The target was the catalytic chain of ferredoxin-thioredoxin reductase.

Target sequence: MRKFSETYAKNTDTYFCADLSITAVVIEGLAKHKDELGAPLCPCRHYEDKKAEVAAAYWNCPCVPMRERKECHCMLFLTPENDFAGDKQEISAEEIRSTTNQYV

Starting minibinder sequence: PSEERRRRRERLMRNIGRMKMIGEHLLRDNPDLSVEAVLAMLRALLRHLFRRLGFDEDPEFDPEAFEAMVMRFMDRELRAVQ

A model of the two together, with the target as the first chain:
Amino acid sequence: MRKFSETYAKNTDTYFCADLSITAVVIEGLAKHKDELGAPLCPCRHYEDKKAEVAAAYWNCPCVPMRERKECHCMLFLTPENDFAGDKQEISAEEIRSTTNQYV
Amino acid sequence: PSEERRRRRERLMRNIGRMKMIGEHLLRDNPDLSVEAVLAMLRALLRHLFRRLGFDEDPEFDPEAFEAMVMRFMDRELRAVQ
Repeated sequence: MRKFSETYAKNTDTYFCADLSITAVVIEGLAKHKDELGAPLCPCRHYEDKKAEVAAAYWNCPCVPMRERKECHCMLFLTPENDFAGDKQEISAEEIRSTTNQYV
Repeated sequence: PSEERRRRRERLMRNIGRMKMIGEHLLRDNPDLSVEAVLAMLRALLRHLFRRLGFDEDPEFDPEAFEAMVMRFMDRELRAVQ
């Protein structure tokens, strides 16, 4: 999910959060949903039935709100005018590992 | 002057609402995250907002006092999710 996120941010002119620890957690959450559910269901929403939401595909990253309106509920892909937008479109595998390891 | 300060304050408060929403969602869908870890992320975001919105250059704004208040609120709200 890391390379997908970097490529999508660059292709859509969006930026990762000013705090890359949020970026790291969201990327790991997408990877876990892909592994567990077969699709990268958004990790930043409450669902009554995750399998039904995967089948509907609306919230599978890049979700319909993001594709249509550049609206990311995870703060993963932020337009430059968003107050939470950082200046990065890249995050290293080590940055992700370092952030997520401190929560194990 | 006072209209500009009011607009900045309203923008800050809207962004604090967005912080609460993402903090709650992260806790719900990431059982490995502690409340303390999410609060650290939200504190970093809040300090970023102070810089982005120009509050760190405002002599009438006390960022330490405001941060403490917001973080107590977030602590209570996030623990209620658990």

All structures and binding outcomes described here came from computational prediction, and none was measured.

## Trial 1: Ile22→Phe

The binder substitution Ile22→Phe, in helix 1, was predicted to be advantageous and became the current lead. Isoleucine had rested against target Cys74 and Met75. Phenylalanine kept both and reached the target's own Ile22, suggesting that the larger ring filled this hydrophobic patch better. Binder Arg28 and Leu45 also gained contacts with target His46 and Met75, respectively, and binder Asn30 formed a hydrogen bond to the target's Pro43 backbone.

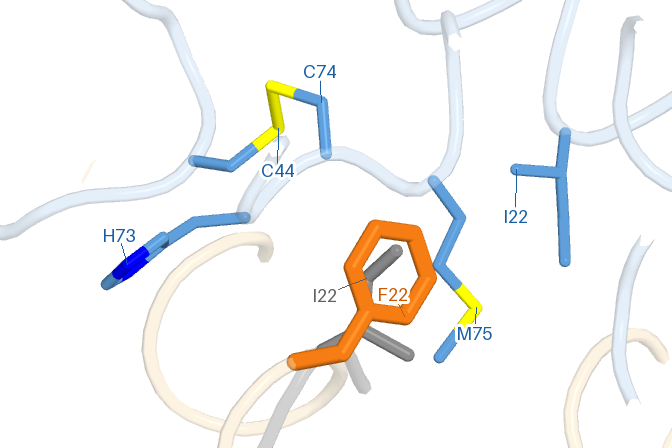
Binder Ile22→Phe, with the old side chain gray, the new one orange, and target Ile22, Cys44, His73, Cys74 and Met75 blue. Here and below, any dashes link polar atoms that lie close in one sampled model; some don't hold up in repeat predictions, and the text doesn't count them.

## Trial 2: Phe22→Asn

At the same binder position, Phe22→Asn was predicted to be severely damaging and was discarded. Asparagine hydrogen-bonded to the backbone of target His73 and still touched Met75, but lost Ile22 and Cys74. Binder His25, Leu26 and Arg28 lost packing too. A small polar group apparently could not replace the ring's nonpolar surface.

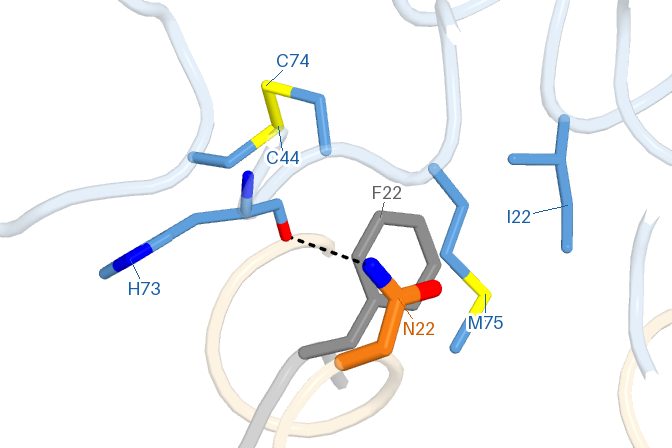
Binder Phe22→Asn beside target Ile22, His73, Cys74 and Met75.

## Trial 3: Asn30→Glu

Asn30→Glu, in the binder's loop, was predicted to be tolerated, leaving the current lead unchanged. The hydrogen bond to the target's Pro43 backbone gave way to a salt bridge with target Lys32, plausibly an even trade of polar interactions.

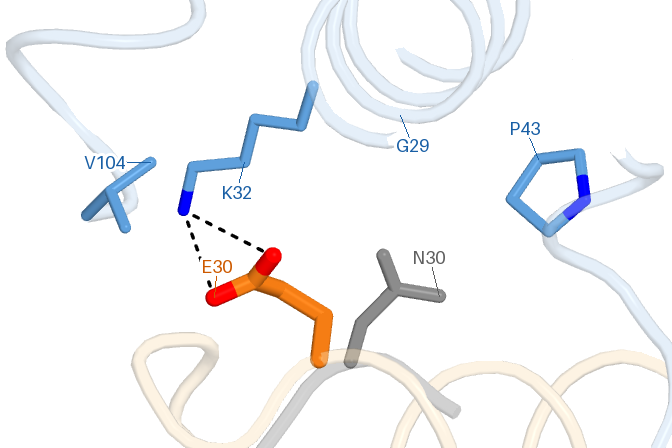
Binder Asn30→Glu near target Lys32 and Pro43.

## Trial 4: Phe22→Leu and Arg52→Val

Pairing Phe22→Leu with Arg52→Val, in binder helix 2, was expected neither to help nor to hurt, and was not adopted. Leucine held the ring's contacts and added target Cys44. Arginine had formed a salt bridge with target Asp83 and hydrogen bonds to the backbone of Pro80, Glu81 and Asn82, whereas valine only grazed Asp83. Either that network contributed little or leucine offset its loss.

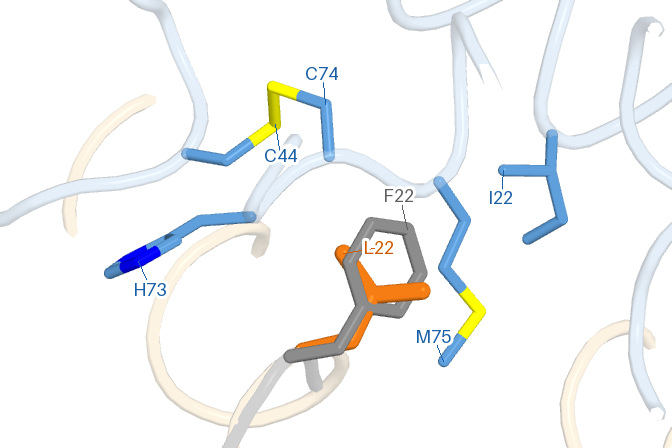
Binder Phe22→Leu among target Ile22, Cys44, Cys74 and Met75.

## Trial 5: Ala37→Trp

In binder helix 2, Ala37→Trp was expected to hurt, so alanine stayed. It had sat against target Tyr103, while tryptophan met Ser21, Val25 and Thr99 instead. Binder Leu33 and Met41 both lost target Val25, suggesting that the bulky indole displaced its neighbors.

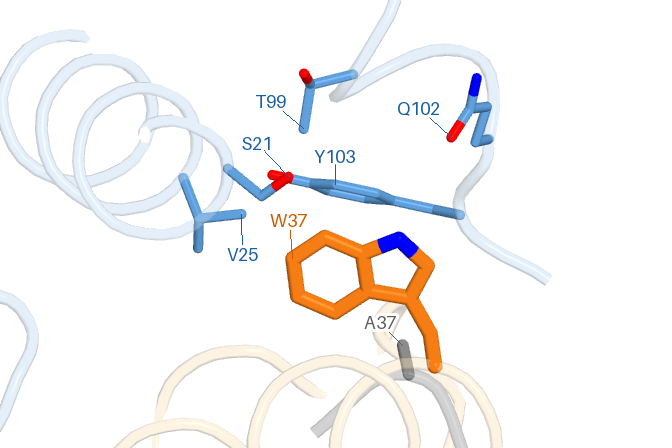
Binder Ala37→Trp with target Ser21, Val25, Thr99 and Tyr103.

## Trial 6: Leu53→Phe

The helix 2 substitution Leu53→Phe was predicted to be tolerated but was not kept. The ring lay against target Asp83, which leucine had scarcely reached, and binder Ala44 gained contact with target Asp19. Binder Arg52, however, lost its hydrogen bond to target Pro80. Extra nonpolar surface beside a carboxylate probably offered little.

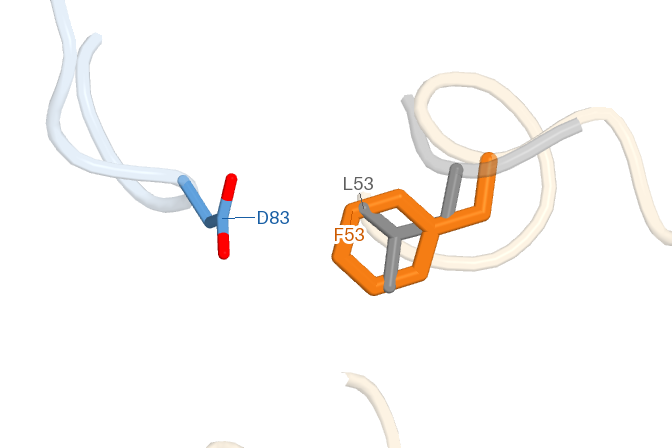
Binder Leu53→Phe next to target Asp83.

## Trial 7: Leu26→Ser

No real change was predicted for Leu26→Ser in binder helix 1, and the current lead stood. Leucine had touched target Val25, while serine found no lasting partner. Binder Phe22 picked up target Val26 and Cys44, perhaps in compensation, although binder Asn30 lost its bond to target Pro43.

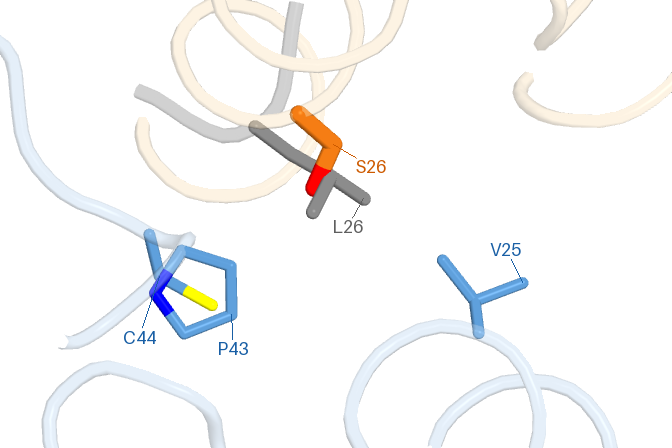
Binder Leu26→Ser near target Val25, Pro43 and Cys44.

## Trial 8: Met41→Tyr

Met41→Tyr, in binder helix 2, was predicted to be damaging and was dropped. Methionine had spanned target Ile22, Val25 and Tyr103, but tyrosine reached only Ser21 and Ile22. The salt bridge between binder Asp32 and target Lys32 also disappeared. A flexible chain may follow this surface better than a rigid ring.

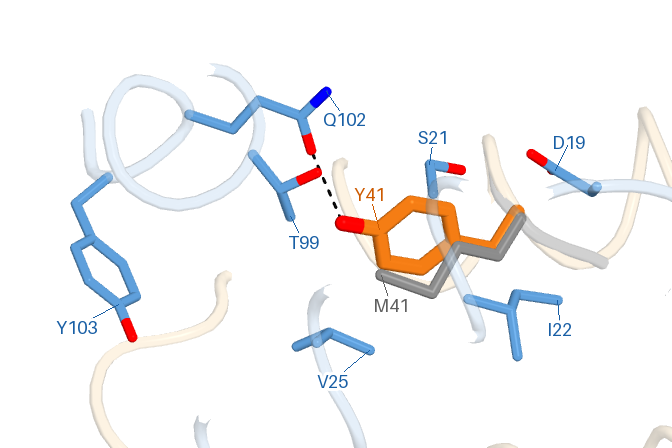
Binder Met41→Tyr with target Ser21, Ile22, Val25 and Tyr103.

## Trial 9: Leu53→Met

The binder was predicted to tolerate Leu53→Met without benefit, so leucine remained. Methionine made fuller contact with target Asp83, while binder Arg52 exchanged its salt bridge to that residue for a hydrogen bond to the target's Ala85 backbone. As with phenylalanine, added packing here came with a disturbance next door.

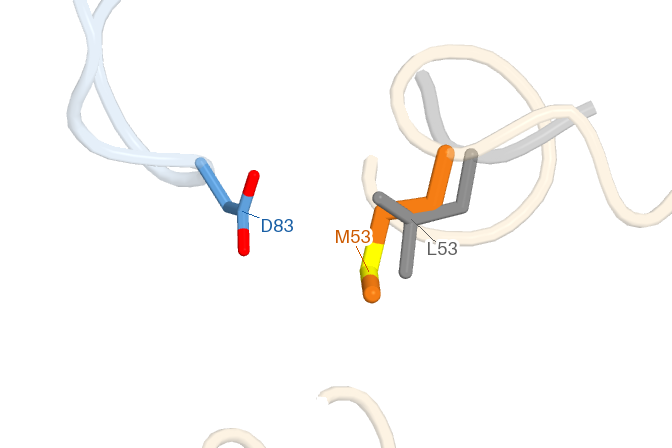
Binder Leu53→Met beside target Asp83.

## Trial 10: Phe22→Met and Arg52→Lys

Together, Phe22→Met and Arg52→Lys were expected to hurt the binder, and neither was retained. Methionine kept target Ile22 and Met75 but lost Cys74. Lysine, despite its positive charge, reproduced none of arginine's polar bonds and only brushed target Asp83. Because trial 4 had lost the same network without a net penalty, poorer packing at binder position 22 was a plausible cause, though neither substitution was tested alone.

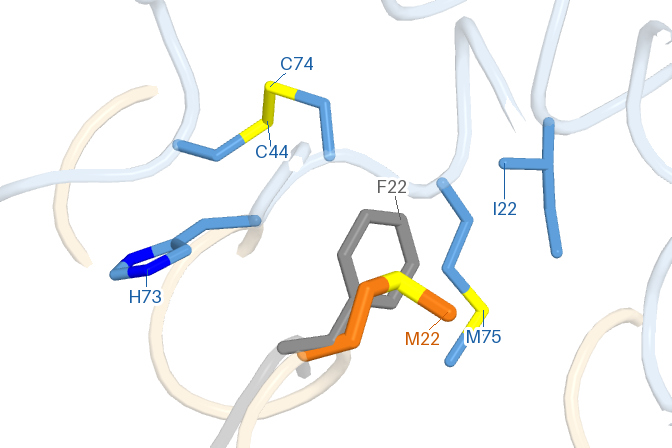
Binder Phe22→Met among target Ile22, Cys74 and Met75.

## Trial 11: Leu49→Lys

Leu49→Lys, in binder helix 2, was predicted to be highly damaging and was rejected. Leucine had nestled against target Asp83 and Phe84. With lysine, the binder could not be placed reliably on the target, so no new contacts could be read. The cost of burying a charge beside Phe84 may have outweighed any attraction to Asp83.

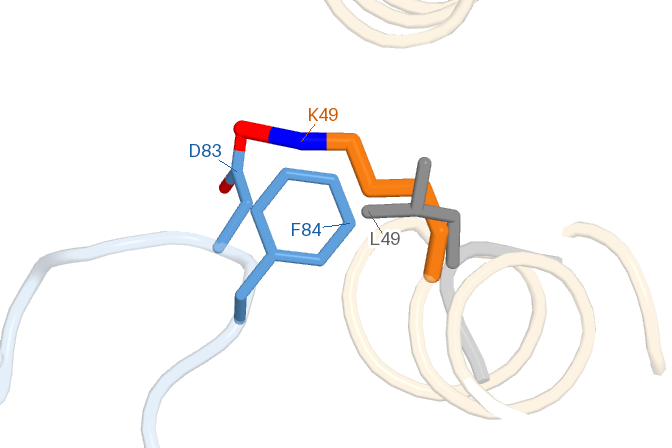
Binder Leu49→Lys with target Asp83 and Phe84.

## Trial 12: Arg18→Ile

In binder helix 1, Arg18→Ile was expected to help, and it joined the current lead. Both side chains leaned on target Phe84, so the contacts alone did not explain the gain. A compact hydrophobic residue may simply have suited that ring better than a long charged one.

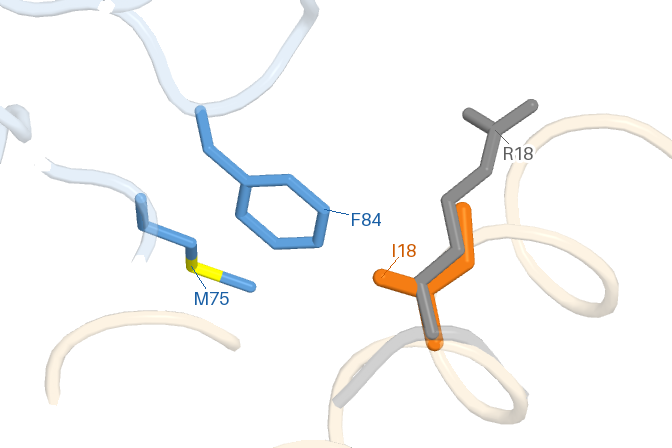
Binder Arg18→Ile near target Met75 and Phe84.

## Trial 13: Asn30→His

The binder loop substitution Asn30→His was predicted to be damaging and was set aside. Histidine touched target Val25 but gave up the Pro43 backbone bond and, unlike glutamate, supplied no salt bridge in return. Binder His25, Leu26 and Asp29 lost their respective contacts with target Arg45, Val25 and His33, hinting that the ring unsettled the end of helix 1.

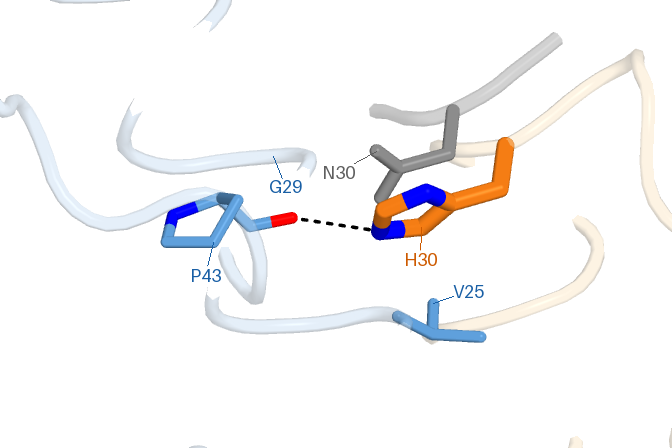
Binder Asn30→His beside target Val25, Gly29 and Pro43.

## Trial 14: His25→Asp

His25→Asp, in binder helix 1, was predicted to be tolerated, and the current lead stayed. Histidine had hydrogen-bonded to the target's Cys44 backbone and lain against Cys44 and Arg45. Aspartate hardly reached either, which suggested that these contacts were dispensable.

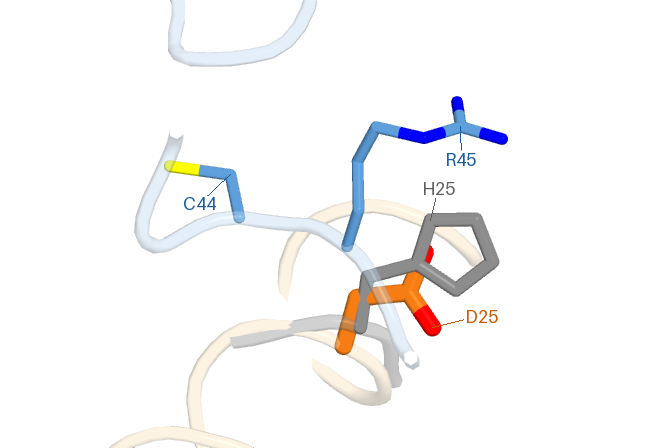
Binder His25→Asp with target Cys44 and Arg45.

## Trial 15: His25→Glu

A longer acid at this binder position, His25→Glu, was expected to make little difference and was not carried forward. Glutamate replaced histidine's contacts with a hydrogen bond to the backbone of target His46. The site seemed to accept several polar side chains about equally.

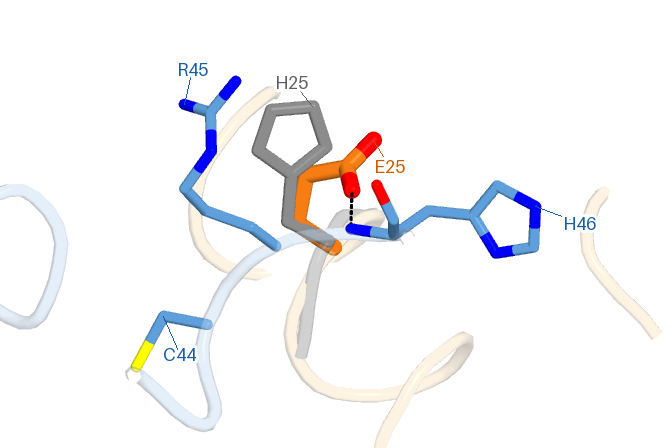
Binder His25→Glu near target Cys44, Arg45 and His46.

## Trial 16: Asn15→His and Met41→Leu

Combining Asn15→His in binder helix 1 with Met41→Leu in helix 2 was predicted to be damaging, and both were discarded. Histidine preserved the hydrogen bond to target Asp83 and the packing against Asp83 and Phe84. Leucine kept target Ile22 and Tyr103 but swapped Val25 for Ser21, and binder Leu33 shifted from target Val25 to Tyr103. The loss of Val25 echoed trials 5 and 8, although a cost from histidine could not be excluded.

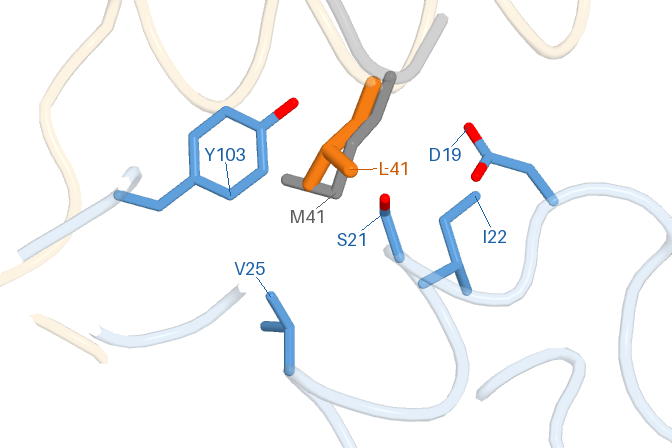
Binder Met41→Leu among target Ser21, Ile22, Val25 and Tyr103.

## Trial 17: Asp29→Ala and Ala44→Ser

Asp29→Ala in binder helix 1 and Ala44→Ser in helix 2 were jointly predicted to be advantageous and entered the current lead. Aspartate had touched target Pro43, hydrogen-bonded to His33 and formed a salt bridge with Lys50. Alanine settled instead against target Cys44 and Arg45, from which binder His25 largely withdrew. Serine added packing and a hydrogen bond to target Asp19, which Ala44 had only skimmed. The gain could have come from alanine's close fit, serine's hydroxyl or both.

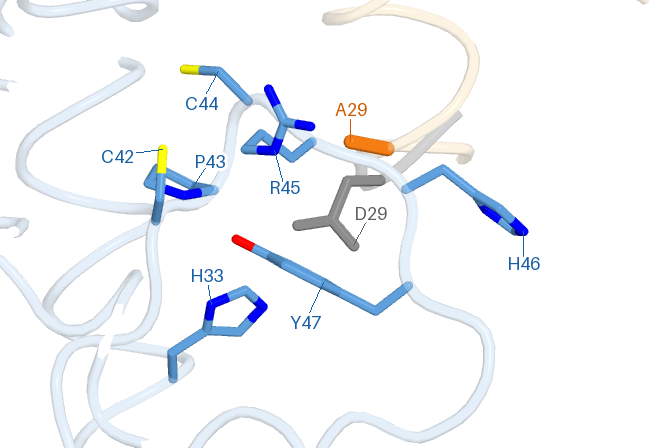
Binder Asp29→Ala with target His33, Pro43, Cys44 and Arg45.

## Trial 18: His25→Arg and Asn30→Glu

The binder pair His25→Arg and Asn30→Glu was predicted to be tolerated but did not replace the current lead. Arginine hydrogen-bonded to the target's His73 backbone, whereas histidine had merely grazed Cys44. Glutamate again traded the target Pro43 bond for a salt bridge with Lys32. These new polar links appeared to bring no net benefit.

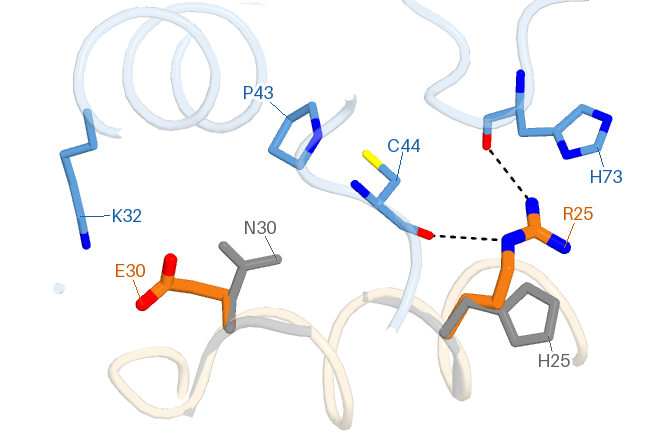
Binder His25→Arg and Asn30→Glu near target Lys32, Pro43, Cys44 and His73.

## What the predictions favored

The best design carried Arg18→Ile, Ile22→Phe, Asp29→Ala and Ala44→Ser. It was predicted to be far better than the starting binder, with a confidently modelled interface.

Final sequence: PSEERRRRRERLMRNIGIMKMFGEHLLRANPDLSVEAVLAMLRSLLRHLFRRLGFDEDPEFDPEAFEAMVMRFMDRELRAVQ

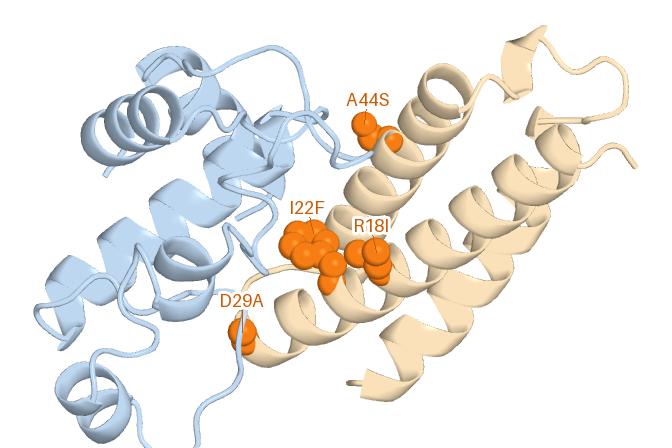
The whole final complex, with the target pale blue, the binder pale orange and the substituted side chains as orange spheres.

The predictions favored a hydrophobic center, with binder Ile18, Met19, Leu45 and Leu49 around target Phe84, and phenylalanine (or possibly leucine) at binder position 22 against target Ile22, Cys74 and Met75. Near target Val25 and Tyr103, they preferred the binder's small Ala37 and flexible Met41.

Around that center, binder Arg11, Asn15, His48 and Arg52 supplied polar partners for target Asp83, although the need for each was not isolated. A small Ala29 and a hydrogen-bonding Ser44 were favored as a pair. Binder positions 25, 26 and 53 accepted the changes tried, and position 30 suited asparagine or glutamate.

The predictions argued most strongly against lysine at binder position 49 and asparagine at 22, both polar intrusions into hydrophobic packing. They also disfavored the rings tried at positions 30, 37 and 41, each of which made new contacts at the expense of existing ones.